The starting design is a nanobody (VHH) modelled against a NIPSNAP domain-containing protein from Bacilli. Its CDR1 and CDR2 loops rest along a helical stretch of the target, while CDR3 reaches between helices to the strands. The structures and binding effects described here are model predictions, and experiments might show something different.

Target sequence: MEVRLTKYRIKEGKSKRVDEWMDMLNENMDKVLIILKNENLYVETMFREKSSDGEFLYWYAIKGREVEVELTEEETNNKNEIIKKHMEFWEECIVPEEQPVINTEVVMIPKNIQEKMN

Starting binder: QVQLQESGGGLVQAGSSLRLACAATGSTDRIFKTGWYRQAPGKQRGMVAIIKSSGGTEYADSVKGRFTISRDNAKNTVYLQMNSLKPEDTATYYCHAKGFDDDFWELKTLEYWGQGTQVTVSS

Predicted structure:
């Protein structure tokens, strides 16, 4: 199991496009969950912050070990459609410079929940 | 993996038209952006036209109104229609594609390039 937090800078003038990006993900949650299944992601959360230094997305995720997942043809097409839109928004809205991975100090997950995360 | 094969280049007179094709094979369902770049001798490779899987397009200022990028999903082929060709359009034209990796967590993109096709426009 791996837990990661990464900070990404949003490009100047792209705040509204990021709104549309987040709306796309929320409106397509059924297809987004296929992505999580395929990647063995247990939790994925994005946070947005405006500060005097700029506007940022924080990407928090909990991932299990790599597994092979069998998807139907329909599931594959649906997830790939959403991933394509996601990557397009990413390239449009996010500064391509390397962004820091924020150090993970402690991960606290109750045992009964952790057992479901493999 | 994705393989890109360009075709349709050649030698033409100024004012003529050409249509380039970029046929993609392999994991093409993972491509989210395809485009054409060109490189003239002694110059850096530059963007000519891009088409996103969403249908959005972008063109270099020097080709706007003359070139049109389009996609045929059934053939996994992206086309560049080049009209009103000028000697300045003489270059090797490369197909370029971006796809995503299975590692959605890292947001890794994979880039693919064709071998290039020569377009020569005589005055």
């Amino acid at each position: 199991m791996e837990v990661r937090l990464t900070k990404y800078r949003i490009k100047e003038g792209k705040s509204k496009r990021v709104d549309e990006w987040m709306d796309m993900l929320n409106e397509n949650m059924d297809k987004v969950l296929i992505i999580l299944k395929n990647e063995n992601l247990y939790v994925e959360t994005m946070f947005r912050e405006k500060s005097s230094d700029g506007e940022f997305l924080y990407w928090y995720a909990i991932k299990g070990r790599e597994v092979e997942v069998e998807l139907t043809e329909e599931e594959t097409n649906n997830k790939n459609e959403i991933i394509k839109k996601h990557m397009e928004f990413w390239e449009e809205c996010i500064v391509p410079e390397e962004q820091p991975v924020i150090n993970t100090e402690v991960v606290m997950i109750p045992k009964n929940i952790q057992e479901k995360m493999n | 993996q994705v393989q890109l094969q360009e075709s349709g280049g050649g030698l033409v007179q100024a004012g003529s038209s050409l249509r380039l094709a970029c046929a993609a094979t392999g994991s093409t369902d993972r491509i989210f952006k395809t485009g054409w770049y060109r490189q003239a001798p002694g110059k850096q490779r530059g963007m000519v036209a891009i088409i996103k899987s969403s249908g959005g397009t972008e063109y270099a200022d020097s080709v706007k109104g003359r070139f049109t990028i389009s996609r045929d999903n059934a053939k996994n082929t992206v086309y560049l229609q080049m009209n009103s060709l000028k000697p300045e359009d003489t270059a090797t034209y490369y197909c370029h594609a971006k796809g995503f990796d299975d590692d959605f967590w890292e947001l890794k993109t994979l880039e693919y390039w064709g071998q290039g096709t020569q377009v020569t426009v005589s005055s």

Numbering runs sequentially along each chain and follows no antibody scheme. Each variant is compared with the parent sequence, the best design up to that point. Changes always name binder residues.

Does S54R+F100Y+D103R improve predicted recognition of the target? S54 in CDR2 hydrogen-bonds to target E88. In CDR3, F100 lies against target N80 and I83, and D103 sits near the like-charged target E39.

No, predicted recognition worsens greatly. The variant cannot be placed reliably on the target, and no single change can be blamed.

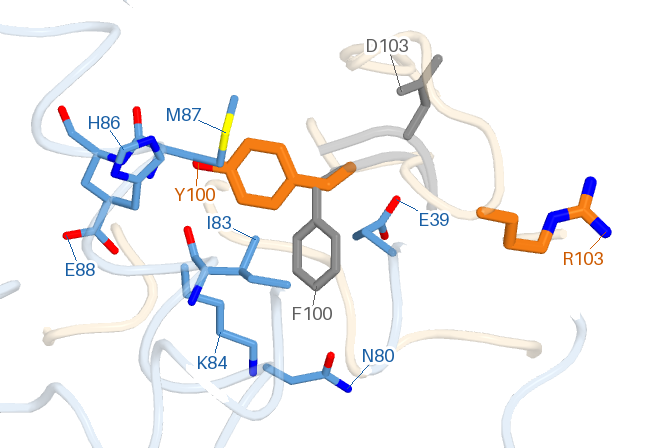
F100Y and D103R laid onto the parent's pose near target E39, N80 and I83, with old side chains gray, new ones orange and target residues blue. In every panel, a dashed line is a polar contact in that particular model; the text counts only contacts that most of the models share.

Would you expect D29N to make a better or a worse binder? D29 in CDR1 hydrogen-bonds to target N80 and has a backbone hydrogen bond with target K84.

A far worse one is predicted, with no dependable pose. Asparagine keeps the size of aspartate but lacks its charge, which suggests that an acid helps beside the target's lysines.

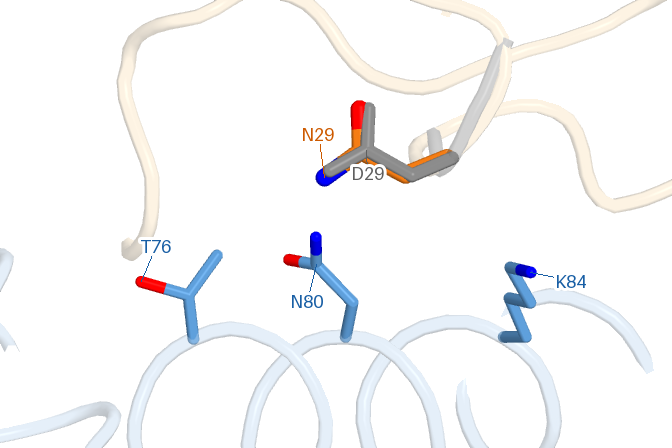
D29N laid onto the parent's pose, with target T76, N80 and K84.

Does K52S compromise predicted binding? K52 in CDR2 rests against target E88.

Yes, the prediction is worse. Serine hardly reaches E88, and contacts shift elsewhere, with binder D29 losing its bond to target K84. A long, positive side chain probably suits this acidic patch better.

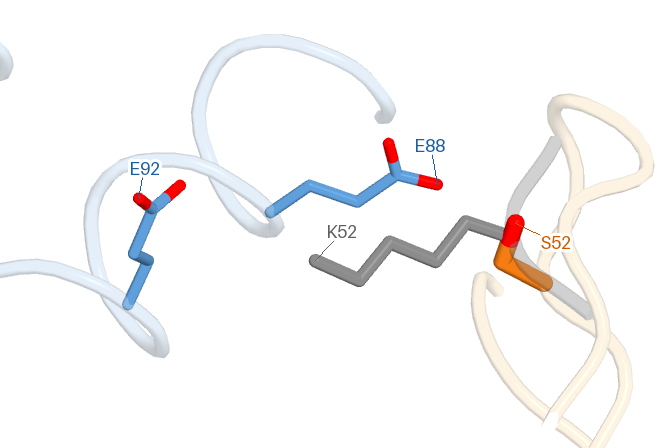
K52S with target E88 and E92.

True or false: R30L would favor binding in the model. R30 in CDR1 sits close to target K79, another positive charge.

False; it strongly disfavors predicted binding, and the pose becomes uncertain. Removing a like-charge pairing might seem helpful, so the contacts do not explain this result.

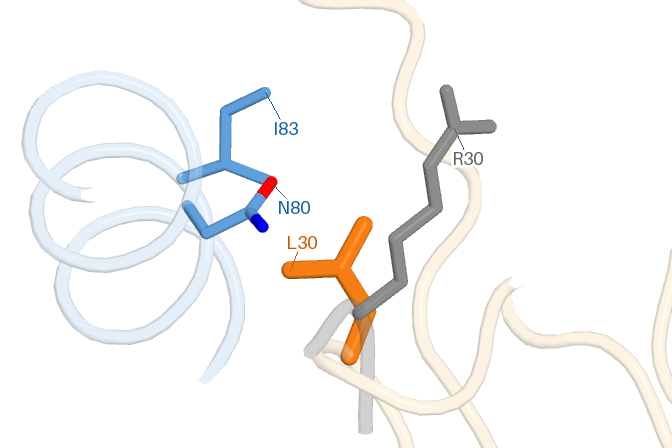
R30L with target N80 and I83.

Is predicted binding worse or better with S54K? S54 has both side-chain and backbone hydrogen bonds with target E88.

Much worse, with no reliable placement. Lysine could in principle pair with E88, but target K85 is also nearby and may make a positive charge unwelcome. That would fit the earlier variant containing S54R.

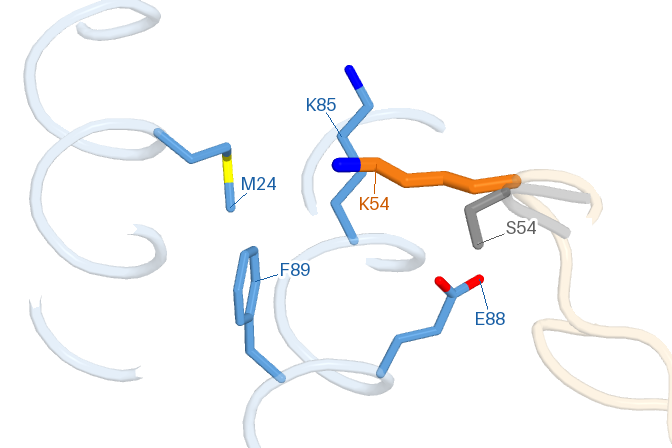
S54K laid onto the parent's pose, with target K85, E88 and F89.

Does S54Y+F100I+F104W improve predicted recognition? S54 bonds to target E88, and F100 touches N80 and I83. F104 in CDR3 nestles among target I35, E39, W59, I83 and H86.

Yes, predicted recognition improves, and this variant becomes the parent sequence. Y54 lies along target K84, K85 and E88, keeping the backbone bond, while I100 adds contact with K84. W104 occupies the same pocket and hydrogen-bonds to target E44, as a phenylalanine side chain cannot. Binder G55 gains a backbone bond with E88 and D102 a salt bridge with target K79, though D29 loses its bond to N80. Added surface and polar pairing may both help, but the credit cannot be divided among the changes.

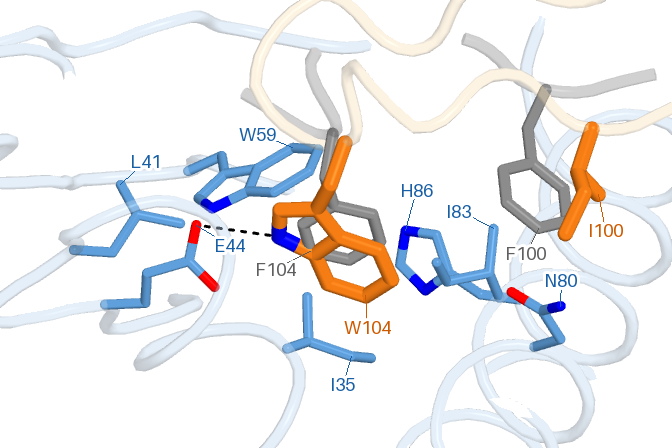
F104W and F100I with target I35, E44, W59, N80, I83 and H86.

Should F32H give a better or a worse binder? F32 in CDR1 covers target K84, M87, E88 and E91.

A much worse one, by prediction. Histidine still touches K84 and M87 and hydrogen-bonds to E91, but it loses contact with E88, as does binder K52. The D102 salt bridge also disappears. A broad, hydrophobic ring seems more valuable here than a hydrogen bond.

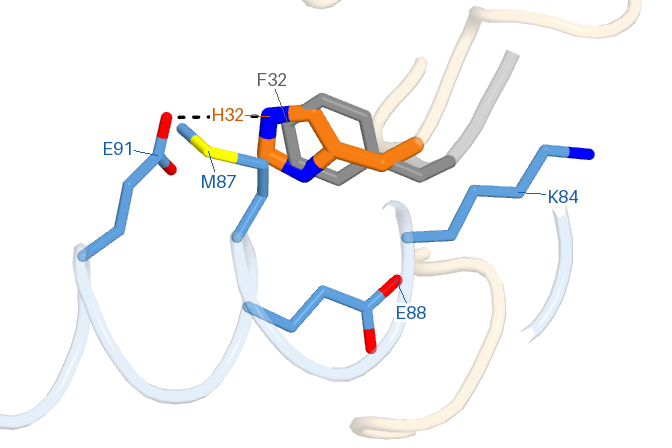
F32H with target K84, M87, E88 and E91.

Does D29G+Y54W+I100V compromise predicted binding? D29 has a backbone bond with target K84, Y54 lies along K84, K85 and E88, and I100 touches N80, I83 and K84.

Yes, the predicted loss is large. W54 extends to target E81, but G29 only grazes the target, V100 trades N80 and K84 for M87, and the D102 salt bridge is lost. Removing the acid at 29 may contribute, as with D29N, though this variant does not isolate it.

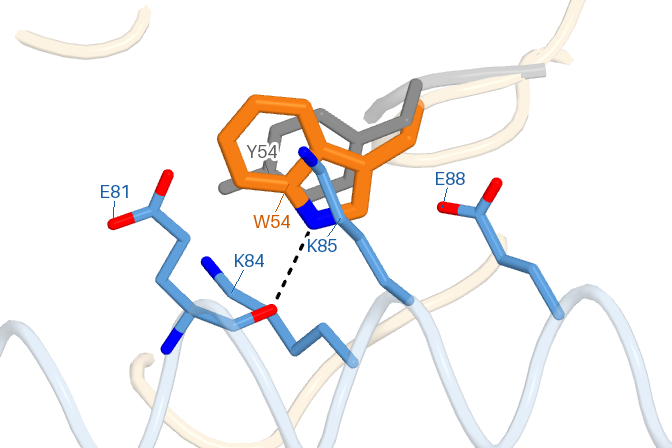
Y54W with target E81, K84, K85 and E88.

True or false: F32W would favor predicted binding. F32 still covers target K84, M87, E88 and E91.

True, and the change is carried forward. Tryptophan touches the same residues, and binder K52 gains a salt bridge with E91. The larger ring probably covers the methionine and the nonpolar stems of its charged neighbors more fully, consistent with the smaller histidine faring poorly.

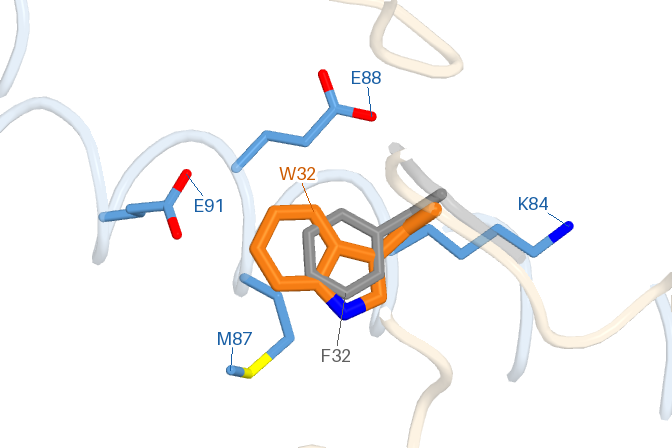
F32W with target K84, M87, E88 and E91.

Is modelled binding worse or better with R30F+I31E+G55D? R30 is near target K79, I31 just brushes K84, and the G55 backbone bonds to E88.

Far worse, and no trustworthy pose emerges. An aspartate beside E88 could be repelled, and losing R30 was costly before, but the causes cannot be separated.

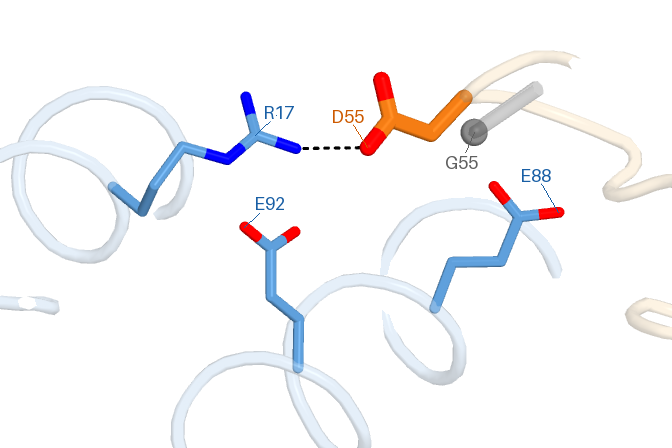
G55D with target R17, E88 and E92.

Does D103G improve predicted recognition? D103 sits near the negative charge of target E39.

Yes, predicted recognition improves, and G103 joins the parent sequence. Glycine makes only faint contact with target E39 and I83, but neighboring D102 gains hydrogen bonds with target N38 and K79. Y54 loses contact with K84, and W104 with I83. Relief of repulsion and a more flexible backbone may let CDR3 settle better.

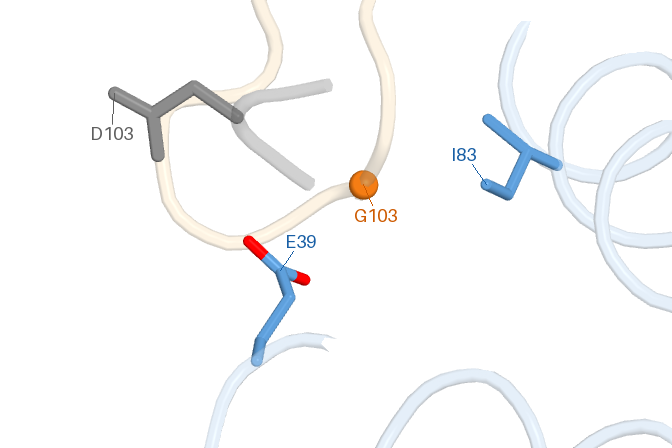
D103G, with the old binder laid onto the new pose beside target E39 and I83.

Would K33T+S53V+Y54H make a better or a worse binder? K33 forms a salt bridge with target E91. S53 and Y54 have backbone bonds with E88, and Y54 also touches K85.

A far worse binder is predicted, without a settled pose. Threonine cannot preserve the salt bridge, which is a plausible cause, although either CDR2 change could also be responsible.

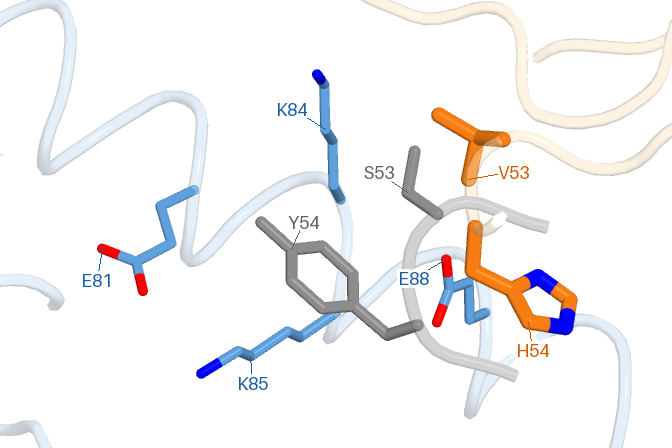
Y54H and S53V with target E81, K84, K85 and E88.

Does D29Q compromise predicted binding? D29 retains its backbone bond with target K84.

Yes, predicted binding declines. Glutamine keeps that bond, and Y54 and W104 regain their lost contacts, but D102 gives up its new hydrogen bonds with target N38 and K79. As with asparagine, the missing negative charge is a likely reason.

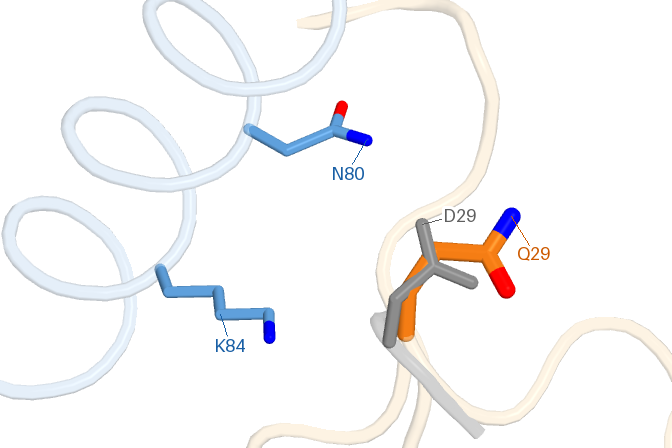
D29Q with target N80 and K84.

True or false: S53Y+I100N+L107I would favor modelled binding. S53 has a backbone bond with target E88, I100 touches N80, I83 and K84, and L107 in CDR3 rests on W59 and W90.

False; modelled binding is much worse. Y53 adds contact with target K84 and I107 with M87, but N100 touches only M87. The K52 salt bridge and the D102 backbone bonds are lost. A polar residue may sit poorly beside I83, though the changes were not tested separately.

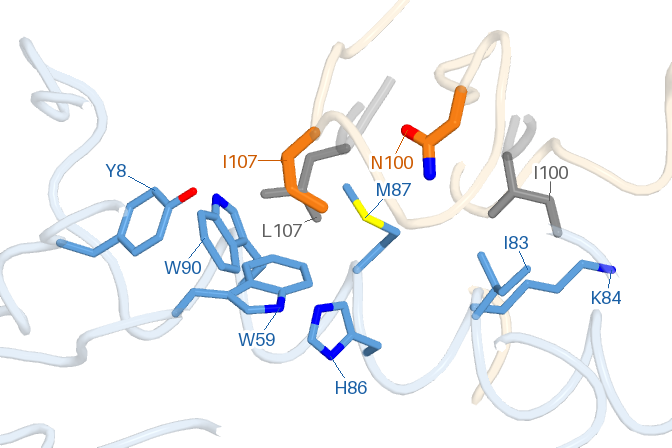
L107I and I100N with target W59, I83, M87 and W90.

Is predicted binding worse or better with D102G? D102 hydrogen-bonds to target N38 and K79 and forms a salt bridge with K79.

Worse. Glycine makes no lasting contact, I100 slips away from target N80 and K84, and K52 loses its salt bridge. The aspartate appears to anchor CDR3: unlike the one removed from 103, it has an oppositely charged partner.

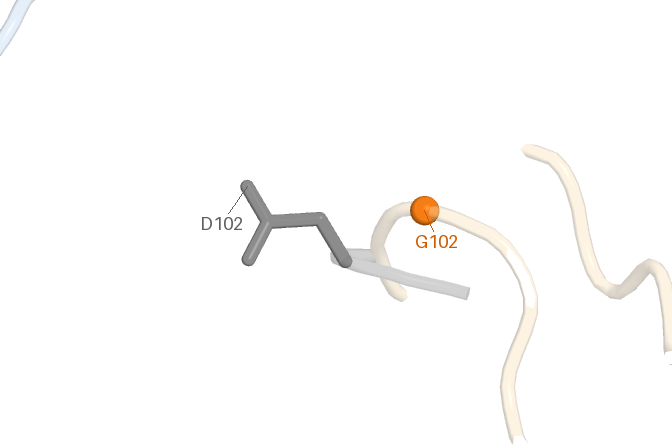
D102G, with the old binder laid onto the new pose and no target residue close enough to draw.

Does W105D improve predicted recognition? W105 in CDR3 spreads across target E2, R4, L41, A61 and K63, with backbone bonds to R4 and E39.

No, predicted recognition worsens. Aspartate forms a salt bridge with R4 but sits near the like-charged target E44, and binder L107 loses contact with target W59. One ion pair probably cannot replace the ring's broad coverage.

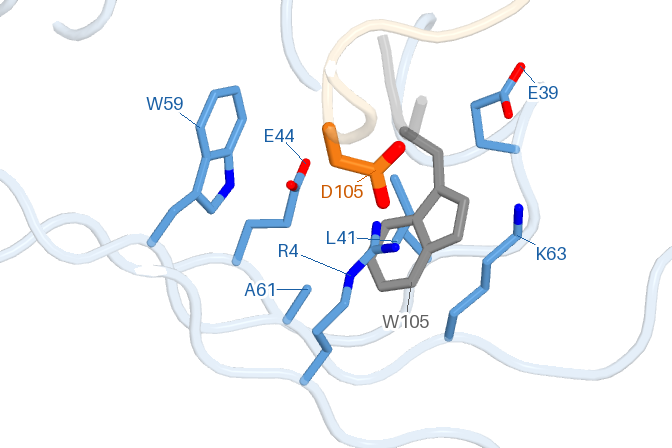
W105D with target R4, E39, L41, E44, W59, A61 and K63.

The best design overall carries F32W+S54Y+F100I+D103G+F104W. It is predicted to bind far better than the starting design, and its interface is modelled with confidence.

Final binder: QVQLQESGGGLVQAGSSLRLACAATGSTDRIWKTGWYRQAPGKQRGMVAIIKSYGGTEYADSVKGRFTISRDNAKNTVYLQMNSLKPEDTATYYCHAKGIDDGWWELKTLEYWGQGTQVTVSS

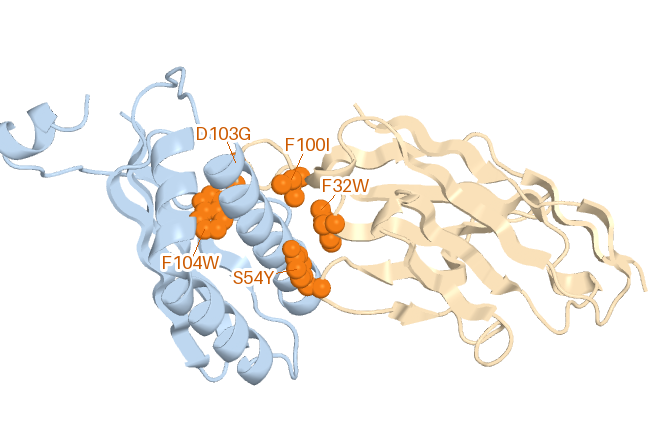
The whole final complex, with the target pale blue, the binder pale orange and side chains that differ from the start as orange spheres.

Against this target, the predictions favor large aromatic side chains framed by matched charges. Binder W32 covers the helix around target M87, W105 covers the strands around R4 and A61, and W104 fills the pocket by I35 and W59 while bonding to E44. I100 and L107 add hydrophobic contact. Y54, I100 and W104 are supported only as a group.

The models also favor binder lysines at 33, 52 and 98 facing target E91, backbone bonds from 53 to 55 with target E88, aspartates at 29 and 102 near target K84 and K79, and glycine at 103. R30 is worth keeping, although its contacts do not show why. The predictions argue against a positive charge at 54, an acid at 103, neutralizing 29 or 102, shortening K52, and trading the broad rings at 32 or 105 for smaller polar side chains.